Client: A tyrosine, the middle one of three in a row, sits on a strand at this binding site. It belongs to a gliding motility-associated C-terminal domain-containing protein from Cytophagales, and the sequence may be just one domain.

The target is: MTVNGDNINDTWYIKNIEYYPNCRIQVFTRWGNKVYESTGYNEPWNGTYNGKPLPMAAYYYIIDLGMNEKPVSGSITLIK

My starting nanobody is: EVQLVESGGGLVQAGGSLRLSCVASGITDGLLLPAWYRQPPGNERDWVATILADVTYYADSVKGRFTVSRDNAKNTLYLQMNSLEPEDTATYYCWDHDYNIWGQGTLVTVSS

In silico complex, binder last:
């Protein structure tokens, strides 16, 4: 599963995530502060935290698909 | 320029413990998305553990026995291995997703 980061006004697309309604998704700053989390991906992340745009930077995600397998992890870069 | 160096491997009896270290050098930003893998003799490299911030995940075969942790100030990733079994015999590697680099590996041999 790969992800392409977009401008702050776009949502984060996660290929095939609709097949995993019980997935756990978490996104962090490089310093370890959580900026997004969900179970399932019904409300896609748009690069905001508490209703405010996040700074341009790389953010790091981990996705537990709920299959007792290696989670999907990587980074996404927010750009304007 | 960036290198990962694993250490702490060796020979241990079944039921024993070892603590592996992976030190990142040649960088100032530290490890961002590190993981431990292992390659048993004659087999493919298998995922062991991943850590991101305070979130950890483990392969089923090591869950409850291994603990991954990190010290960001030292750019070091750790793997505490307890209750070792002969099936844990492998070369252990660290890897960082963002740098897409592997360490040289450290051999762990668990005797029965």
């Amino acid at each position: 599963m790969t992800v392409n980061g977009d401008n702050i006004n776009d949502t984060w697309y996660i290929k095939n995530i609709e097949y995993y309604p019980n997935c756990r998704i978490q996104v962090f700053t490089r310093w370890g502060n959580k900026v997004y989390e969900s179970t399932g991906y019904n409300e896609p992340w748009n690069g905001t935290y508490n209703g405010k745009p996040l700074p341009m930077a790389a953010y790091y995600y981990i996705i537990d698909l709920g299959m007792n397998e290696k989670p999907v992890s990587g980074s996404i870069t927010l750009i304007k | 320029e960036v290198q990962l160096v694993e250490s702490g491997g060796g020979l241990v009896q079944a039921g024993g413990s070892l603590r592996l270290s992976c030190v990142a050098s040649g960088i100032t930003d530290g490890l961002l998305l590190p993981a431990w893998y292992r390659q048993p003799p004659g087999n493919e490299r298998d995922w062991v553990a991943t850590i991101l911030a305070d979130v950890t995940y483990y392969a089923d075969s090591v869950k409850g026995r291994f603990t991954v942790s990190r010290d960001n100030a030292k750019n070091t990733l750790y793997l505490q291995m307890n209750s070792l079994e002969p099936e844990d015999t492998a070369t252990y590697y660290c890897w960082d997703h963002d740098y897409n680099i592997w360490g040289q590996g450290t051999l762990v041999t668990v005797s029965s």

Consultant: That is the target's Tyr60, numbering each chain sequentially rather than by an antibody scheme. Every structure and binding effect I describe is computed, not measured. Each round mutates the nanobody and compares it with the parent, the best design so far.

Client: Is Asp29Met, in CDR1, likely to strengthen binding?

Consultant: No, it is predicted to weaken it greatly. Asp29 forms a salt bridge with Arg30 in a target loop. Uncharged methionine cannot replace that pairing, and the variant has no reliable binding pose.

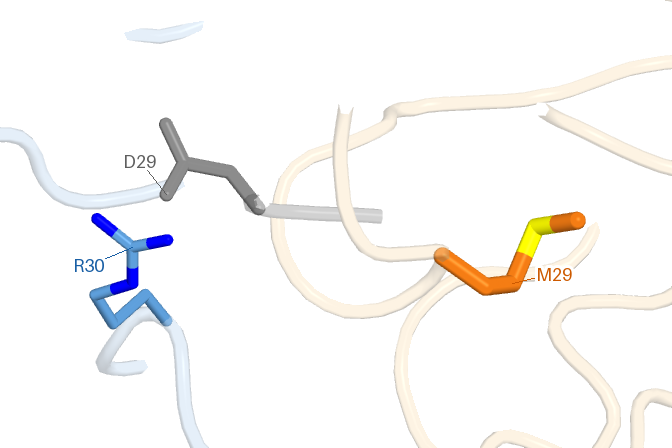
Asp29Met on the parent's pose near target Arg30, with the old side chain gray, the new one orange and target residues blue. Throughout, dashed lines are the polar contacts of just the one model drawn; the text goes by what most predictions agree on, which may be fewer bonds.

Client: Does Tyr57Gly, in CDR2, weaken or strengthen binding?

Consultant: It is predicted to weaken it sharply. Tyr57 lies against the target's Ile62, Asp64 and Pro71. Glycine removes the whole side chain, presumably leaving that surface uncovered, and the docking becomes uncertain.

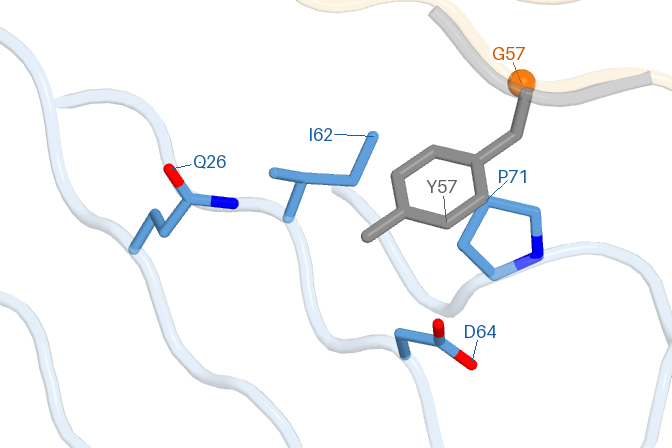
Tyr57Gly on the parent's pose, with target Gln26, Ile62, Asp64 and Pro71.

Client: Evaluate the effect of Leu52Ala with Tyr57Leu, both in CDR2.

Consultant: Predicted affinity decreases steeply. Leu52 nestles among the target's Phe28, Tyr60, Tyr61 and Ile62. Alanine likely leaves a gap there, while leucine at 57 lacks tyrosine's broad ring. No dependable pose remains, though the two effects cannot be separated.

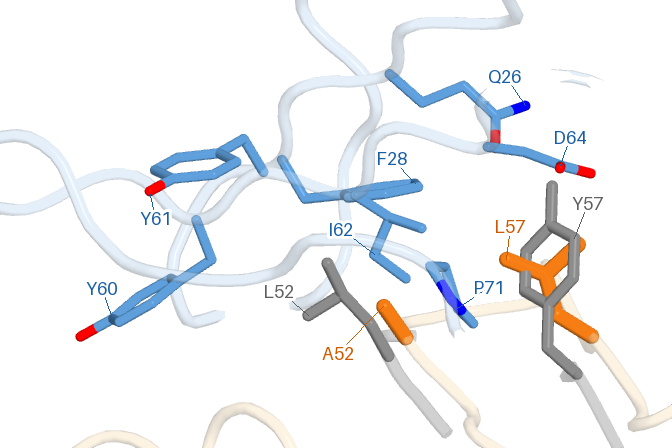
Leu52Ala and Tyr57Leu, with target Phe28, Tyr60, Tyr61, Ile62, Asp64 and Pro71.

Client: Imagine a version differing only by Thr50Ile in CDR2 and His97Tyr in CDR3. How would it compare?

Consultant: Its expected affinity is much lower. Thr50 grazes target Ile62, and His97 rests on target Gly74. Both replacements are bulkier, so either might crowd the interface, but the model cannot place the variant with confidence.

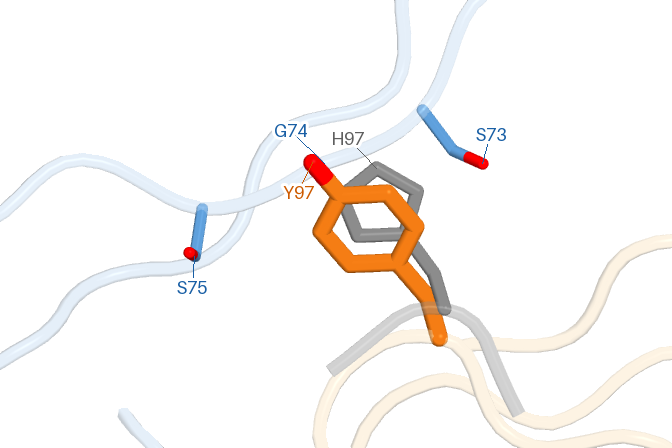
His97Tyr, with target Ser73, Gly74 and Ser75.

Client: I'd welcome your opinion on whether Leu32Gln, in CDR1, pushes affinity up or down.

Consultant: Up, in the prediction. Leu32 touches target Tyr60; glutamine keeps that contact and also reaches target Arg30, although the binder's Leu33 loses touch with Tyr60. A longer, polar side chain may suit the arginine's surroundings. This becomes the parent.

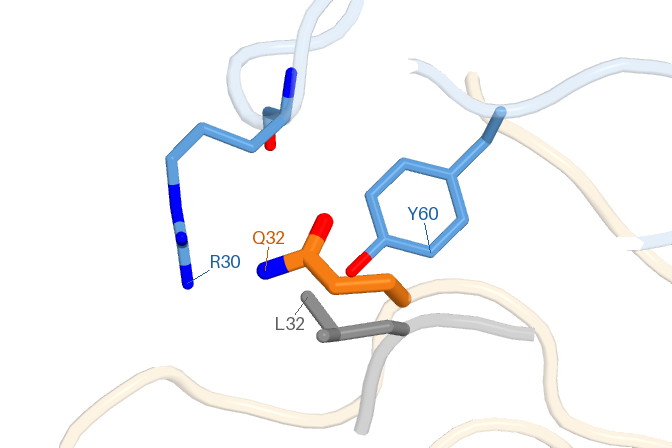
Leu32Gln, with target Arg30 and Tyr60.

Client: Is the variant with Tyr99Arg, in CDR3, predicted to bind less well than the parent?

Consultant: Yes, far weaker binding is predicted. Tyr99 makes no lasting contact with the target, yet with arginine the pose becomes doubtful. The contacts don't explain this, and the parent stays.

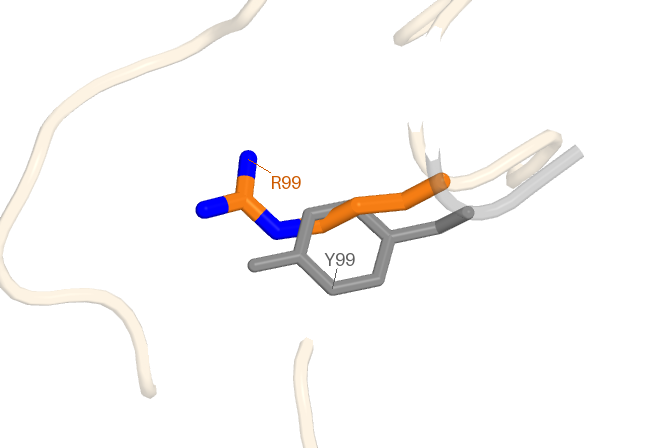
Tyr99Arg, with no target residue near enough to draw.

Client: Is Leu31Phe, in CDR1, likely to strengthen binding?

Consultant: No, much weaker binding is predicted, without a trustworthy pose. Leu31 has no consistent target contact either. The larger ring might disturb the loop carrying the binder's Asp29 and Leu33, but that is conjecture.

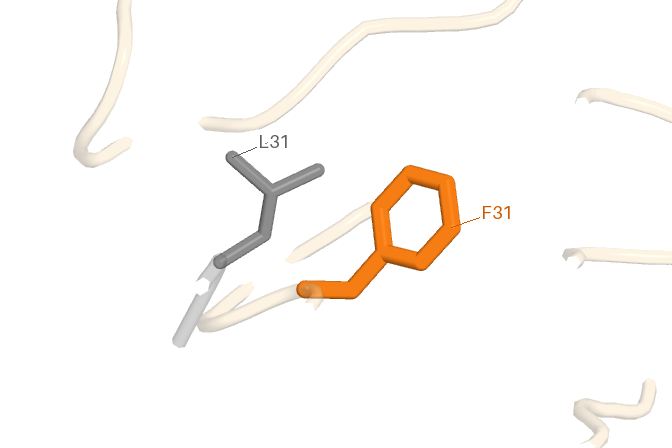
Leu31Phe, with no target residue within drawing range.

Client: Does Leu52Ile weaken or strengthen binding?

Consultant: It weakens modelled binding greatly, and the docking is unresolved. Isoleucine is leucine's size but branches nearer the backbone. That suggests the patch formed by the target's Phe28, Tyr60, Tyr61 and Ile62 selects for shape as well as hydrophobicity.

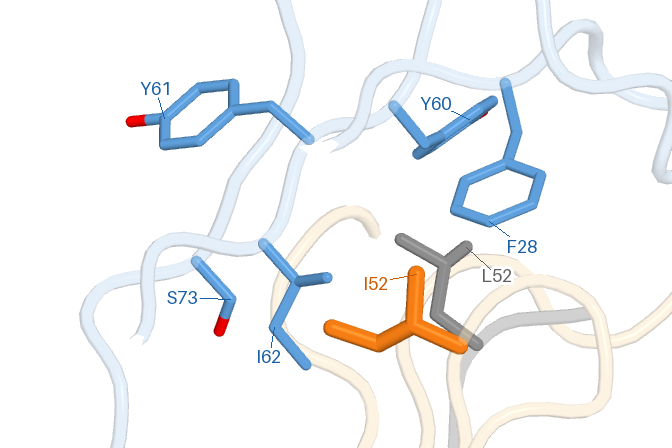
Leu52Ile on the parent's pose, with target Phe28, Tyr60, Tyr61, Ile62 and Ser73.

Client: Evaluate Leu52Met for me.

Consultant: Computed affinity decreases sharply, with no settled pose. Methionine is hydrophobic too, but longer, unbranched and more flexible. It probably cannot reproduce leucine's compact fit against the target's aromatic rings.

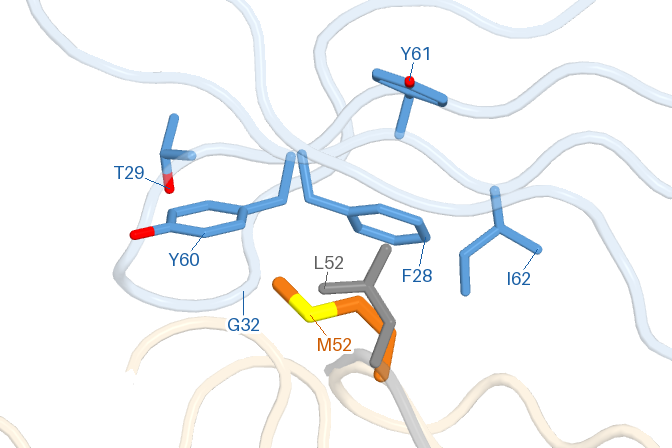
Leu52Met, with target Phe28, Tyr60, Tyr61 and Ile62.

Client: Imagine the parent with only Leu33Glu, in CDR1. How would its affinity compare?

Consultant: Far lower, the model predicts, and its placement is uncertain. Leu33 covers the target's Ser73 and Gly74. Glycine leaves a flat stretch of strand that a nonpolar group can lie on, whereas glutamate would likely bury an unpaired charge.

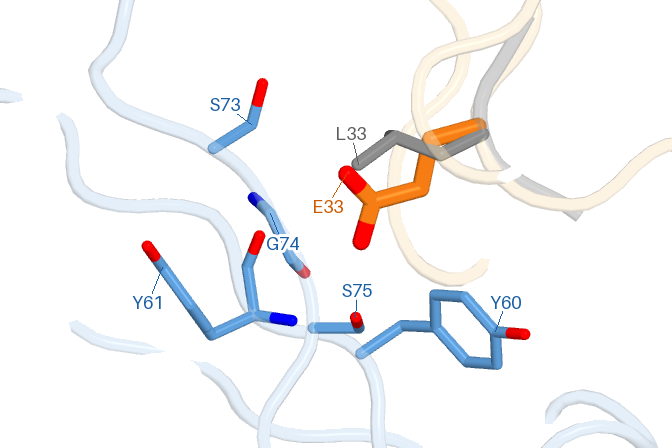
Leu33Glu on the parent's pose, with target Tyr60, Ser73, Gly74 and Ser75.

Client: In your opinion, do Val55Phe in CDR2 and Asp98Thr in CDR3 together push affinity up or down?

Consultant: Down, by a large predicted margin, with no convincing pose. Val55 touches target Phe28, while Asp98 lies against target Tyr60 and hydrogen-bonds to it. Phenylalanine may be too big, or threonine too short to keep the bond; the pair doesn't reveal which matters.

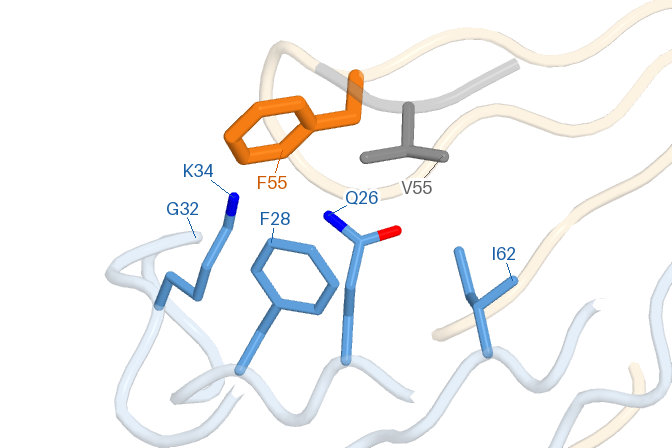
Val55Phe, with target Gln26, Phe28, Gly32, Lys34 and Ile62.

Client: Is weaker binding predicted for Leu52Lys?

Consultant: Yes, much weaker binding is expected, and no clear pose emerges. Lysine brings a long, charged side chain to the largely nonpolar patch around target Phe28 and Ile62, probably sacrificing both leucine's shape and its ease of burial.

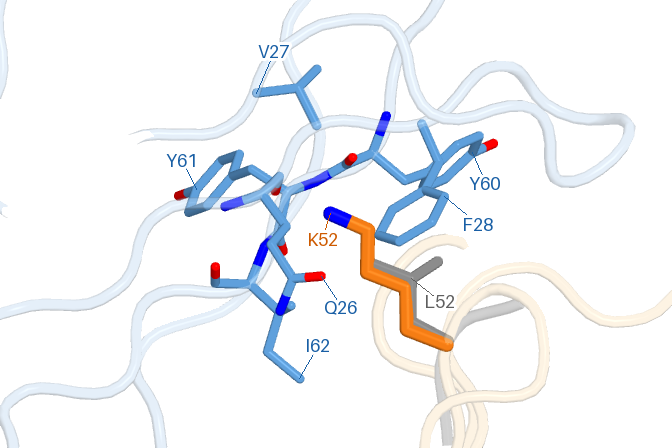
Leu52Lys on the parent's pose, with target Phe28, Tyr60, Tyr61 and Ile62.

Client: Is His97Gln likely to strengthen binding?

Consultant: Yes, that is the prediction. Histidine simply leans on target Gly74, whereas glutamine hydrogen-bonds to both the backbone and side chain of target Ser73. Its slim, flexible amide seems well suited to that strand. Elsewhere, the binder's Leu33 trades target Ser73 for Tyr60, and its Gln32 loses target Arg30. This is the new parent.

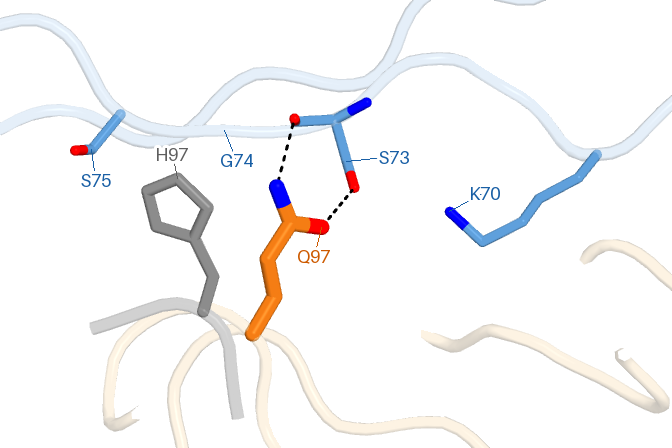
His97Gln, with target Lys70, Ser73, Gly74 and Ser75.

Client: Do Thr50Ser and Asp54Tyr, both in CDR2, weaken or strengthen binding?

Consultant: Together they are expected to weaken it severely, leaving the pose in doubt. Thr50 only brushes the target's Ile62 and Lys70, and Asp54 its Phe28. Such light contacts explain little; losing a methyl or swapping a charge for a ring might reshape the loop.

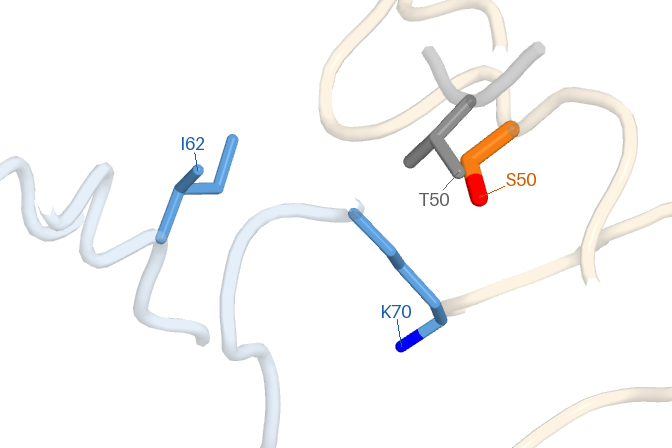
Thr50Ser, with target Ile62 and Lys70.

Client: Evaluate Gln32Ile combined with Asp98Glu.

Consultant: Predicted affinity increases. Isoleucine keeps glutamine's contact with target Tyr60, offering the ring a nonpolar surface. Glutamate also stays against Tyr60, but the hydrogen bond shifts from that residue to target Ser75, plausibly through its extra reach. Neither mutation can be credited alone, and both go into the parent.

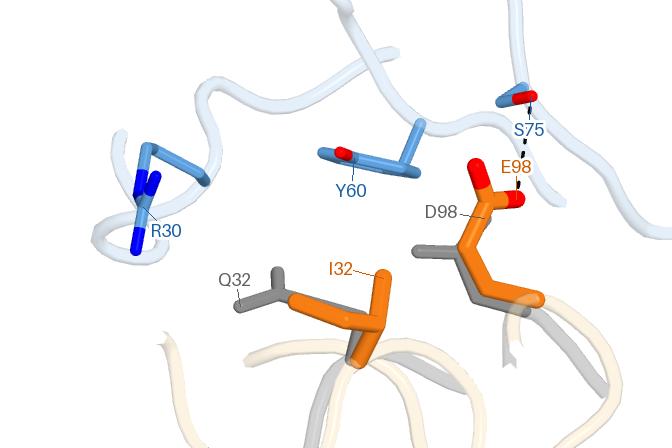
Asp98Glu and Gln32Ile, with target Arg30, Tyr60 and Ser75.

Client: Imagine this parent differing only by Leu33Glu. How would it compare?

Consultant: Its predicted affinity is again far lower, with no secure pose. Leu33 here rests on target Gly74, and the changes nearby apparently make that spot no more welcoming to a charge.

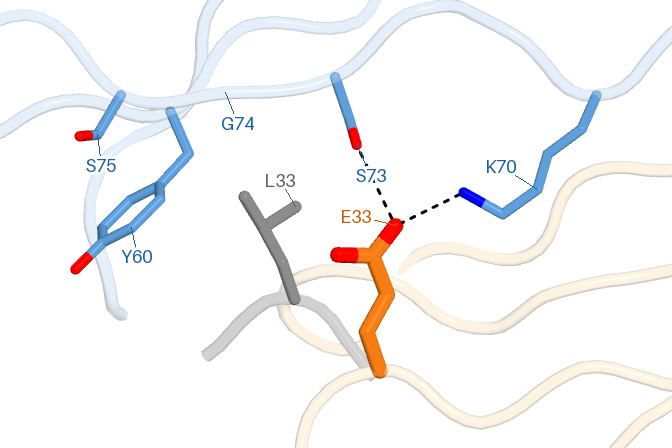
Leu33Glu, with target Tyr60, Lys70, Ser73, Gly74 and Ser75.

Client: What is your opinion of Tyr99Arg on this parent: affinity up or down?

Consultant: Up this time, by prediction, so it is kept. Neither tyrosine nor arginine touches the target steadily. However, the binder's Ile32 now meets target Arg30, its framework Asp60 meets target Asn68, and its Glu98 hydrogen-bonds to target Tyr60 instead of Ser75. The effect seems indirect. The earlier parent differed at 32, 97 and 98, so context may matter, but the contacts don't settle why the outcome reverses.

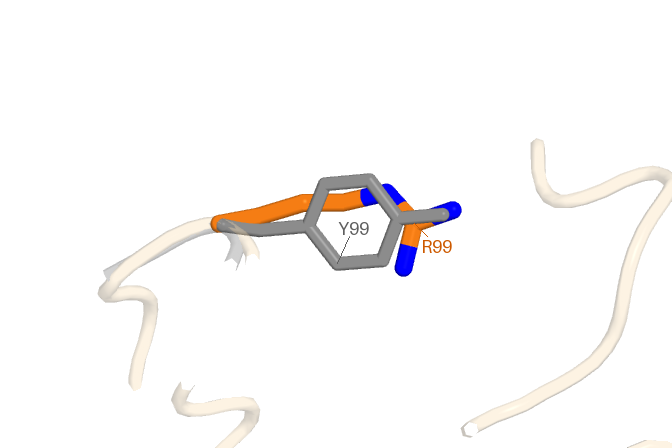
Tyr99Arg, with no target residue close enough to show.

Client: Which design is best overall?

Consultant: That one, carrying Leu32Ile, His97Gln, Asp98Glu and Tyr99Arg relative to the start. It is predicted to bind far better than the starting nanobody, with a confidently modelled interface.

Its sequence is: EVQLVESGGGLVQAGGSLRLSCVASGITDGLILPAWYRQPPGNERDWVATILADVTYYADSVKGRFTVSRDNAKNTLYLQMNSLEPEDTATYYCWDQERNIWGQGTLVTVSS

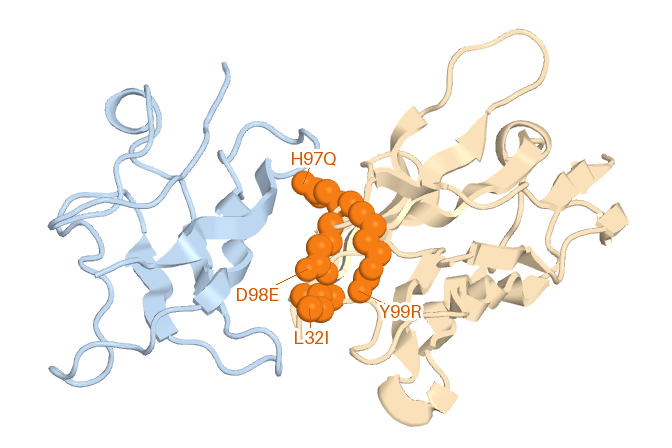
The whole final complex, with the target pale blue, the binder pale orange and side chains differing from the start as orange spheres.

Client: So what does this target want from a binder?

Consultant: The predictions favor a closely fitted hydrophobic center. That means leucine at binder position 52 against the target's Phe28, Tyr60, Tyr61 and Ile62, and tyrosine at 57 over its Ile62, Asp64 and Pro71. The binder's small Ala53 and Val55 flank target Phe28, and Leu33 covers target Ser73 and Gly74. Framework Tyr37 and Trp47 meet target Lys70, though those two are untested.

Around that center, the predictions favor aspartate at 29 for target Arg30 and glutamine at 97 for target Ser73. Beside target Tyr60, the preferred pair is isoleucine at 32 with glutamate at 98. Arginine at 99 is favored only in the later background.

They argue against removing the charge at 29, adding a negative one at 33, stripping the ring from 57, or replacing Leu52 even with a close relative. Positions that hardly touch the target, such as 31 and 99, should not be assumed free to change.